This is a walk through a series of nanobody variants against phosphohistidine phosphatase SixA from Tissierellia, whose sequence here may be one domain of the full protein.

Target: MSKYLILYRHGMAEDKEKSTDDDLRSLSLRGKKLLKKSVSGFKTMLGNHKNIKIYSSPKLRARETADMLSEELDLEDPIYLDFLGTGGSVRLLRDLVTDIEPETAAIIVGQQPFLSLWSQELSGTFLRFKKGTAACFKLPDEGGEAKAELTWYLQTREFVKIDEK

Starting nanobody: QVQLVESGGGLVQAGGSLRLSCAASGRISSDDEMGWFRQAPGKEREFVAVVYGSGSDTDYAHSVKGRFTISRDNAKNTVYLQMNSLKPEDTAVYYCAVFVIISPLLYNLYWGQGTQVTVSS

Structure prediction before any mutation:
């Protein structure tokens, strides 16, 4: 059965001048508000799966994004993985993808440039990720050189509009 | 359609400094994103630093934060990497990269040929 990977760029963060350590730069107030407005549209695009898991870069802006998503989607707490924030290892990404169980949607919350590089590695398409952007890939049934299929790619404004009445 | 020419690599003692340059030519705009990656023998190419847009928005790998500074000169389409307090583990081939915006959704990725940096103890 199908497995999905969603690459999700963290929401809008505070300016770098507000923190001496970039890894501790948090979401801005506007970023939190926009992200929260977008969650219902993201849920619609995510759809139903037997399992939904969130993995996150340990950078604060990614953690806050992942925490908000897990809370709003009523999911278990995110799993924080160092390589998502510090090296973007393609090998470790492939190991993670291999371990995704059938009928699972895995959400990876991270930052640039790794998300774009991973989208190229997974699907051969070099996607741009604005803050709050997500891309969903259907993973191939078997390993080897088969590429993941990009099924959707949306920015925050599109997620907000999906549930607008 | 983009060519990248790196310079400034070489041999340096631990604790020393080097400044890398990468001149981009061809179809490039000030909105395109420029960065540096490196690859040590037997290892994956790894991210070092990136500068977004006009130059004030930057990111760095943990291993180089505080020691390396990326900057760009949009008039010359050139990105720089100032490397201070160099360590033997910084020894690698350094590659310039440009993420050329081709649409709201897509980049094209261009790599330089690489420049060797060797840090001796």
């Amino acid at each position: 059965m199908s497995k999905y990977l969603i690459l999700y760029r963290h929401g809008m963060a505070e300016d770098k001048e507000k923190s001496t350590d970039d890894d501790l730069r948090s979401l801005s107030l506007r970023g939190k508000k926009l992200l929260k407005k977008s969650v219902s549209g993201f849920k619609t695009m995510l759809g139903n799966h037997k399992n939904i898991k969130i993995y996150s870069s340990p950078k604060l802006r990614a953690r806050e994004t992942a925490d908000m998503l897990s809370e709003e989607l009523d999911l278990e707490d995110p799993i924080y993985l160092d390589f998502l924030g510090t090296g973007g290892s393609v090998r470790l990404l492939r190991d993670l993808v291999t371990d995704i169980e059938p009928e699972t949607a895995a959400i990876i919350v991270g930052q640039q440039p790794f998300l774009s590089l991973w989208s190229q590695e997974l699907s051969g398409t070099f996607l741009r990720f604005k803050k709050g952007t997500a891309a969903c890939f259907k993973l191939p049934d078997e390993g080897g050189e088969a590429k993941a299929e990009l099924t959707w790619y949306l920015q925050t404004r599109e997620f907000v509009k999906i549930d607008e009445k | 359609q983009v060519q990248l020419v790196e310079s400034g690599g070489g041999l340096v003692q631990a604790g020393g400094s080097l400044r890398l340059s990468c001149a981009a030519s061809g179809r490039i705009s000030s909105d395109d994103e420029m960065g540096w990656f490196r690859q040590a023998p037997g290892k994956e190419r790894e991210f070092v630093a990136v500068v977004y847009g006009s130059g004030s928005d930057t990111d760095y790998a943990h291993s180089v934060k505080g020691r390396f500074t990326i900057s760009r000169d949009n008039a010359k389409n050139t990105v720089y990497l100032q490397m201070n307090s160099l360590k033997p583990e910084d020894t690698a081939v350094y590659y310039c990269a440009v993420f050329v915006i081709i649409s709201p959704l897509l980049y094209n990725l261009y790599w330089g040929q690489g420049t060797q940096v060797t840090v001796s103890s």

Every structure and every verdict below came from computation; nothing was measured at the bench.

The first candidate carried Y107Q, in the nanobody's third binding loop (CDR3), with residues counted sequentially along each chain. Tyr107 had packed against the target's Ser116, Phe126, Leu127 and Arg128, and its backbone had hydrogen-bonded with that of Phe126. Here the substitution was predicted to keep binding about steady, so the starting design remained the incumbent. Gln107 kept the backbone bond and the packing on Phe126 and Arg128, and gained a hydrogen bond to Ser116. Elsewhere, binder Ser103 and Pro104 lost backbone bonds to Arg128, and Leu106 lost its packing on Leu127, while Asp59 gained a salt bridge with the target's Lys59. These gains and losses may roughly have cancelled.

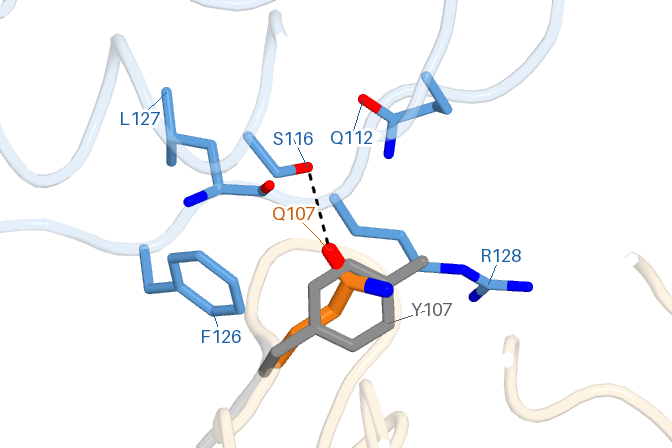
Close-up of Y107Q, with the old side chain in gray, the new one in orange and target residues Ser116, Phe126 and Arg128 among those in blue. Here and below, any dashes link polar atoms that lie close in one sampled model; the discussion ignores those that don't recur across predictions.

The next candidate paired L105Y with L106G, also in CDR3. Leu105 had packed on the target's Tyr153 and shared a backbone hydrogen bond with Arg128; Leu106 had packed on Leu127. The pair was worth a look, because it was predicted to impair binding, and the incumbent stayed. Tyr105 preserved both of Leu105's contacts, whereas Gly106 was left with only marginal contact with Phe126, Leu127 and Arg128. Glycine has no side chain to pack, which may explain the loss, though the two changes were not separated.

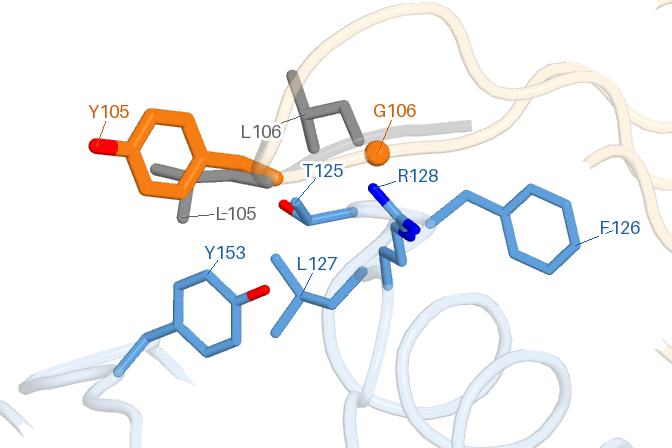
Close-up of L105Y and L106G beside target residues Leu127, Arg128 and Tyr153.

F99V and Y107V came together in the following candidate. Phe99, in CDR3, had packed on the target's Pro113 and Phe126, close to where Tyr107 made the contacts already described. Per the model, the pair probably lowered affinity for the target by a large margin, and it was dropped. The prediction did not settle on a reliable placement, so there were no new contacts to read. Valine is smaller than either aromatic residue, and the lost bulk may have mattered, but the blame cannot be divided between the two positions.

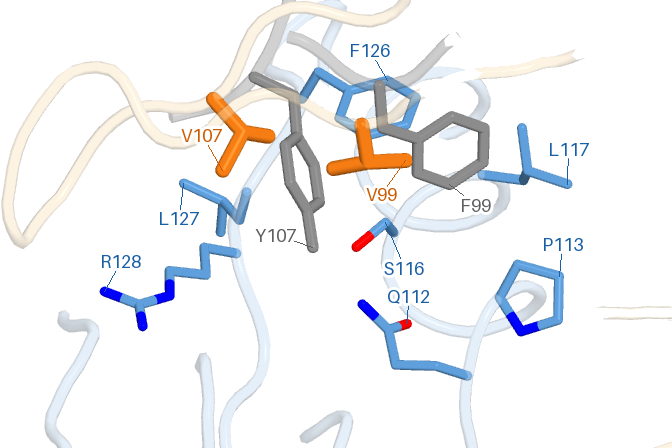
Close-up of F99V and Y107V near target residues Pro113, Ser116 and Phe126.

Another candidate joined D59W, in the second binding loop (CDR2), with Y107M. Asp59 had formed salt bridges with the target's Lys16 and Arg61 while sitting near the like-charged Asp22; Tyr107 was as before. With both substitutions, the binder was predicted to hold the target about as firmly, and the incumbent was unchanged. Trp59 packed on Lys59 instead. Met107 kept the backbone bond with Phe126 and packed on Phe126 and Arg128, perhaps because methionine is also large and largely nonpolar. The binder's Ser103, Pro104 and Leu106 lost the same contacts as they had with Y107Q.

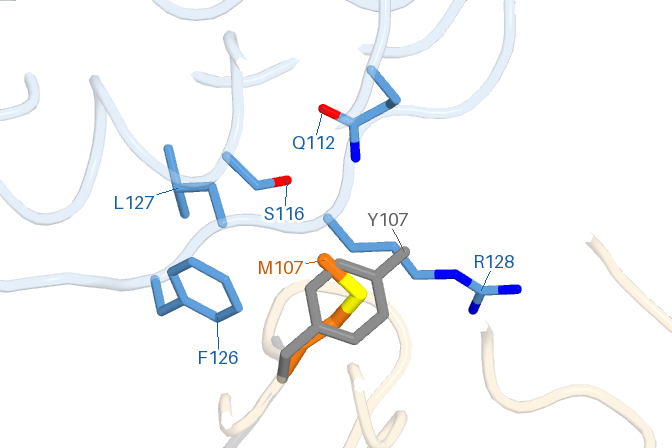
Close-up of Y107M beside target residues Ser116, Phe126 and Arg128.

V50E, in CDR2, then came with L109Y, in CDR3. Val50 had made only slight contact with the target's Pro113, and Leu109 had packed on Phe126. In the prediction, the target bound by this double variant associated far less readily than with the incumbent, which was kept. No dependable arrangement of the complex emerged. A charged glutamate facing nonpolar Pro113 would be a poor match, but the pairing leaves open which change did the harm.

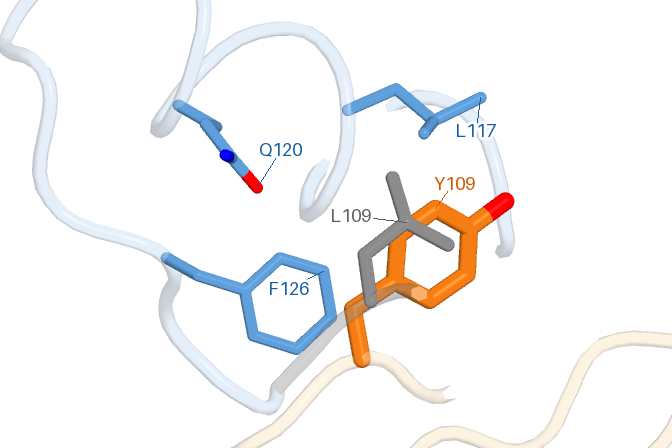
Close-up of L109Y beside target residues Leu117 and Phe126.

T58Q, in CDR2, was a single substitution. Thr58 had reached the target's Lys16 twice, with one hydrogen bond from its backbone and another from its side chain. Here T58Q was predicted to keep binding about steady, and the incumbent stood. Gln58 retained the backbone bond but not the side-chain one, which suggests that the latter contributed little.

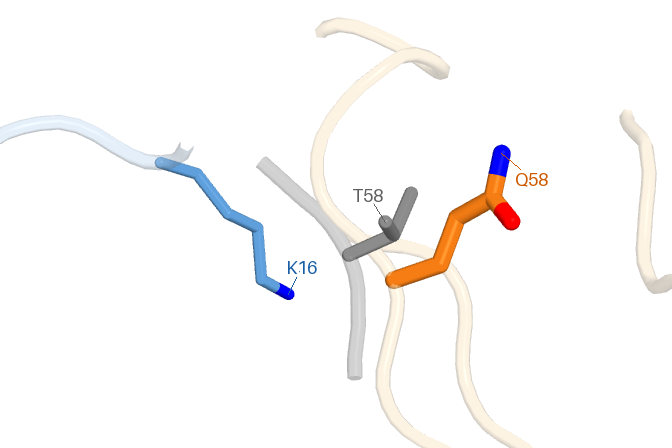
Close-up of T58Q beside target residue Lys16.

Position 58 changed again in T58N, this time alongside Y107D. The residues replaced were the same Thr58 and Tyr107, with their bonds to Lys16 and their contacts around Phe126. The pair was worth a look, because it was predicted to impair binding severely, and it was not adopted. The model had no trustworthy pose to offer. Asp107 would place a negative charge near the target's nonpolar Phe126, a possible cost, although Asn58 cannot be ruled out as a contributor.

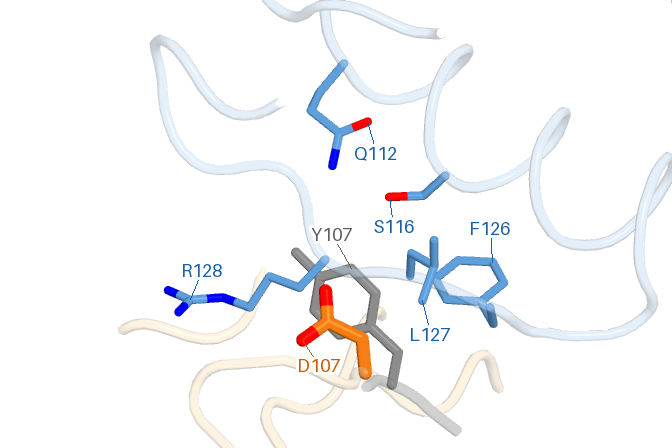
Close-up of Y107D near target residues Ser116, Phe126 and Arg128.

Y52F removed a single hydroxyl group in CDR2. Tyr52 had packed on the target's Gln112, with no hydrogen bond from that hydroxyl in the model. Per the model, Y52F probably boosted affinity for the target, and the design carrying it became the new incumbent. Phe52 still packed on Gln112, and the binder's Asp59 gained a salt bridge with Lys59 while also coming near like-charged Asp23. Shedding a polar group that had no partner may have helped.

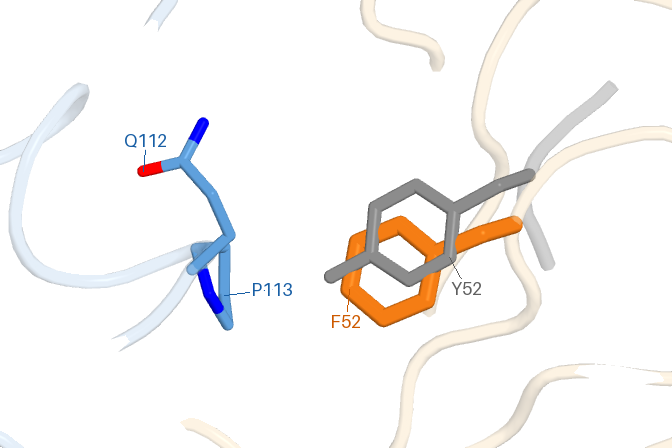
Close-up of Y52F beside target residues Gln112 and Pro113.

On that background, D57N in CDR2 was combined with L109I in CDR3. In the incumbent, Asp57 made a salt bridge with the target's Arg25, and Leu109 packed on Phe126. With these changes, the binder was predicted to hold the target about as firmly, so neither was carried forward. Asn57 had only faint contact with Lys16, while Ile109 still packed on Phe126, as might be expected of a nonpolar side chain of the same size. The binder's Glu44 gained a hydrogen bond to the backbone of Arg91.

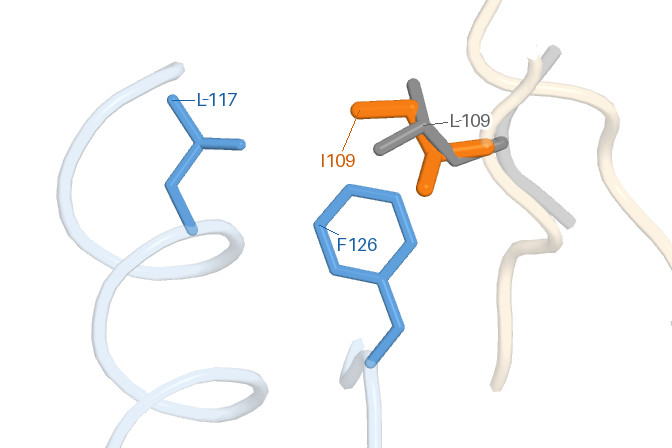
Close-up of L109I beside target residues Leu117 and Phe126.

The next pair was T58K and Y107P. Thr58 still made both of its hydrogen bonds to the target's Lys16, and Tyr107 still packed on Ser116, Phe126 and Arg128 and kept its backbone bond with Phe126. The model had the target bound by this variant associating far less readily than with the incumbent, which was retained. The complex could not be placed with any assurance. Proline's rigid ring may have disturbed the backbone at 107, but Lys58 changed at the same time.

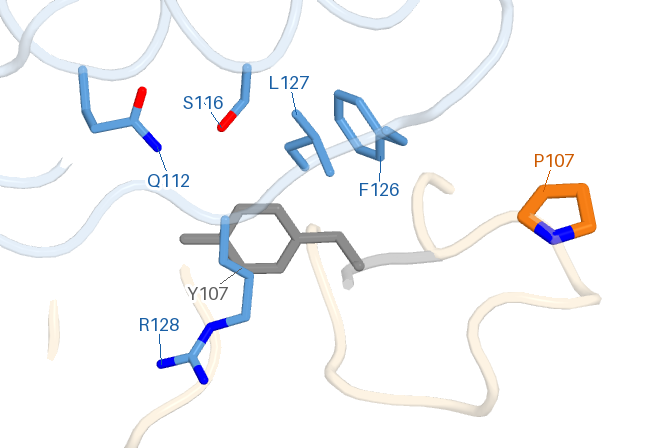
Close-up of Y107P, laid onto the earlier design's pose, near target residues Ser116, Phe126 and Arg128.

F99H tested position 99 by itself. Phe99 was packed among the target's Pro113, Leu117 and Phe126. Here F99H was predicted to lower binding drastically, and the incumbent was kept. Again the model gave no reliable pose, and so no replacement contacts. Histidine is smaller and more polar than phenylalanine, which probably suits these nonpolar neighbors less well.

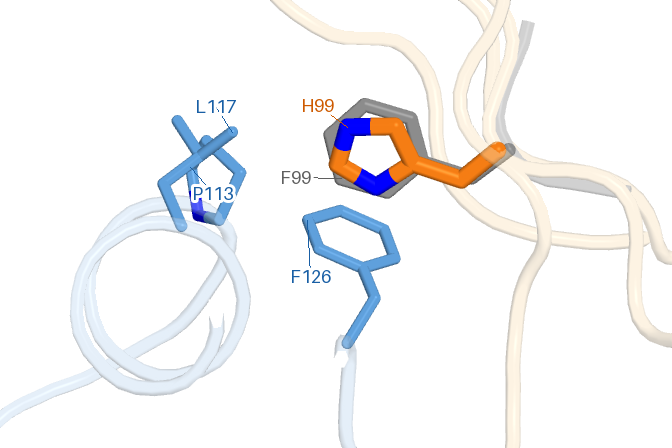
Close-up of F99H near target residues Pro113, Leu117 and Phe126.

Y107W put the largest aromatic side chain where Tyr107 had packed on the target's Ser116, Phe126 and Arg128 and paired backbones with Phe126. It was worth a look, because it was predicted to impair binding greatly, and it was rejected. Trp107 still packed on Phe126 and Arg128 but lost the Ser116 contact and the backbone bond, and the binder's Phe52 came away from Gln112. Tryptophan may simply have been too big here.

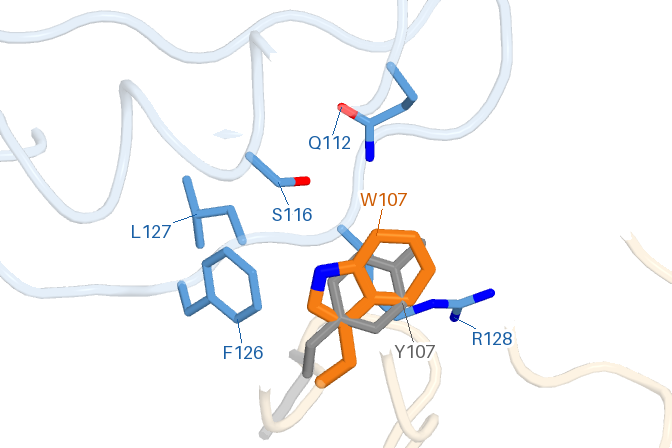
Close-up of Y107W beside target residues Gln112, Ser116 and Phe126.

V50W enlarged a CDR2 side chain that had made only slight contact with the target's Pro113. Per the model, V50W probably boosted affinity for the target by a large margin, and it joined Y52F in the new incumbent. Trp50 packed on Pro113, and the broad nonpolar surface it added there is the likely reason. The gain came even though the binder's Ser103 and Pro104 lost their backbone bonds to Arg128.

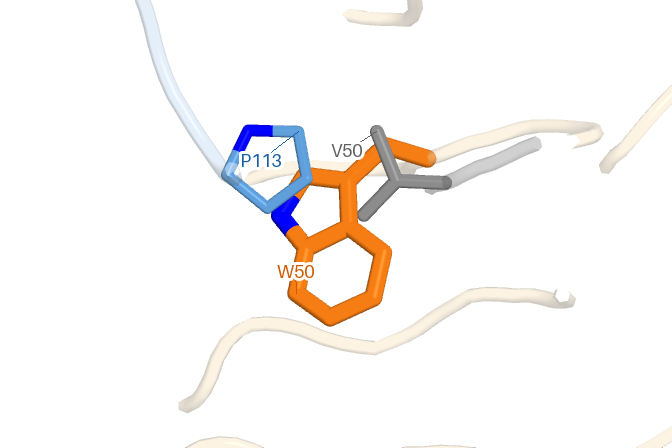
Close-up of V50W beside target residue Pro113.

D59S removed a charge from CDR2. Asp59 had made salt bridges with the target's Lys59 and Arg61, but it also lay near the like-charged Asp22 and Asp23. With D59S, the binder was predicted to hold the target about as firmly, and the incumbent stayed. Ser59 had only marginal contact with Asp22. Attraction and repulsion probably vanished together, leaving little net change.

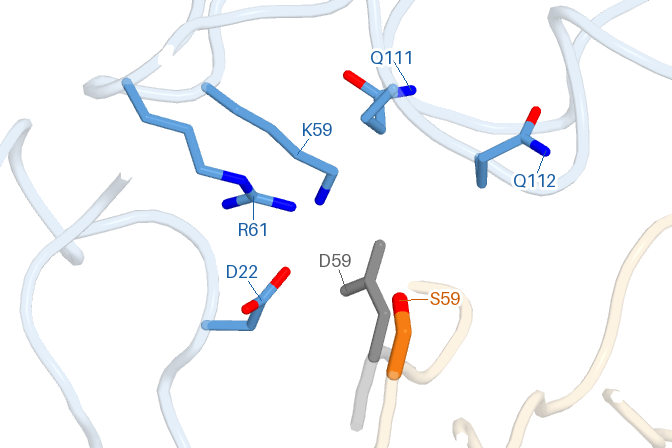
Close-up of D59S near target residues Asp22, Lys59 and Arg61.

F52L and Y107F came as a pair. Phe52 packed on the target's Gln112, and Tyr107 made its usual contacts with Ser116, Phe126 and Arg128. The model had the target bound by this variant associating more readily than with the incumbent, so both substitutions were carried forward with V50W. Phe107 kept every contact of Tyr107, including the backbone bond, so its hydroxyl seemed dispensable. Leu52 only grazed Arg9, while the binder's Glu33 gained a hydrogen bond to Gln112 and packed on it. The gain cannot be assigned to either change alone.

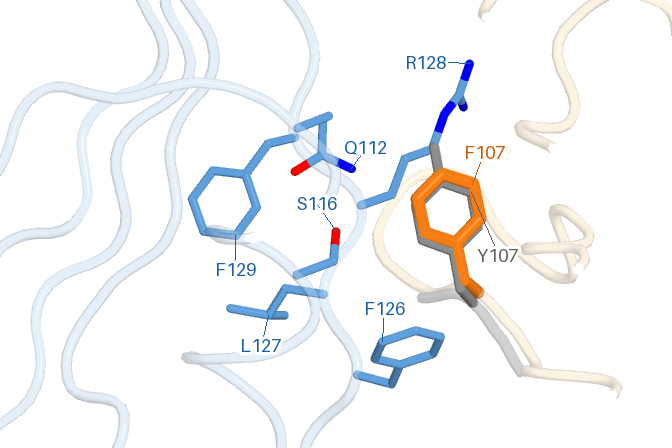
Close-up of Y107F beside target residues Ser116, Phe126 and Arg128.

L105D exchanged a nonpolar CDR3 side chain for a charged one. Leu105 had packed on the target's Tyr153 and shared a backbone bond with Arg128. Here L105D was predicted to keep binding about steady, and it was not adopted. Asp105 kept both contacts, which may be why so marked a change in polarity mattered so little.

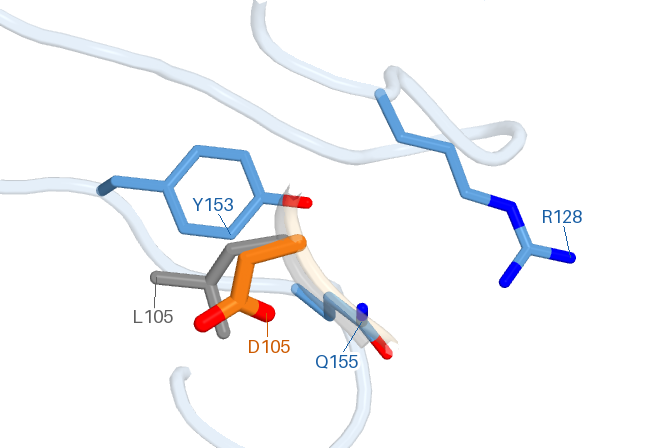
Close-up of L105D beside target residues Arg128 and Tyr153.

D57S shortened a CDR2 side chain and removed its charge. Asp57 had made salt bridges with the target's Arg25 and Lys131, with like-charged Asp22 nearby. The substitution was worth a look, because it was predicted not to move binding appreciably, and the incumbent held. Ser57 made a hydrogen bond to Arg25, and the binder's Glu44 gained a salt bridge with Arg91. These may have made up for the lost charge pairs.

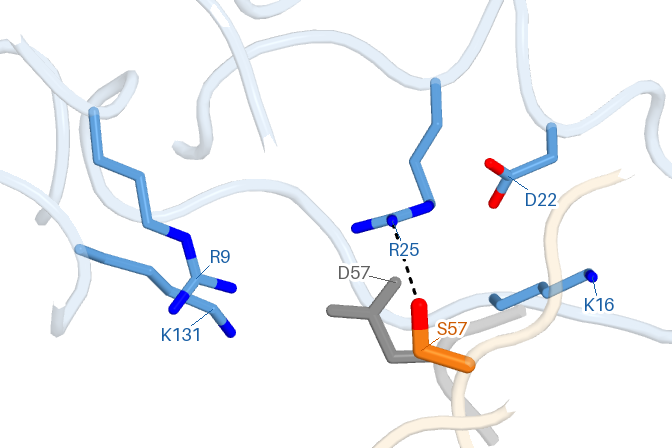
Close-up of D57S beside target residues Asp22, Arg25 and Lys131.

The best design overall was therefore the one carrying V50W, Y107F and leucine at position 52, predicted to bind far better than the starting nanobody.

Final design: QVQLVESGGGLVQAGGSLRLSCAASGRISSDDEMGWFRQAPGKEREFVAWVLGSGSDTDYAHSVKGRFTISRDNAKNTVYLQMNSLKPEDTAVYYCAVFVIISPLLFNLYWGQGTQVTVSS

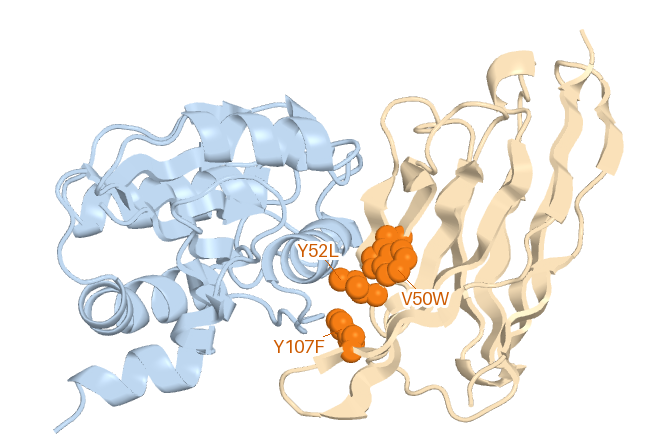
The whole final complex, with the target in pale blue, the binder in pale orange and the side chains that differ from the start as orange spheres.

Taken together, the predictions favor a binder that sets nonpolar bulk against the target's Pro113, Leu117 and Phe126. Position 99 wants phenylalanine: histidine alone was predicted to be ruinous, and valine fared as badly in a pair. Position 50 favors tryptophan against Pro113; glutamate did badly there, though only alongside L109Y. Position 107 favors tyrosine or phenylalanine, with the backbone bond to Phe126 intact. Glutamine was tolerated, as was methionine in a pair, but tryptophan was not; valine, aspartate and proline all failed in pairs, so their own share is uncertain.

At position 52, losing the tyrosine hydroxyl looked helpful, and leucine was acceptable in a winning pair. Position 109 accepted leucine or, in a pair, isoleucine, while tyrosine is suspect but untested alone. Leucine is the safer choice at 106, since glycine appeared only in a losing pair.

The charged rim was more forgiving. Positions 57 and 59 face a mixture of acidic and basic target residues, and losing either aspartate changed little. Position 58 tolerated glutamine, with asparagine and lysine unresolved, and position 105 tolerated aspartate. What the predictions most clearly warn against is giving up the aromatic ring at 99 or overfilling position 107.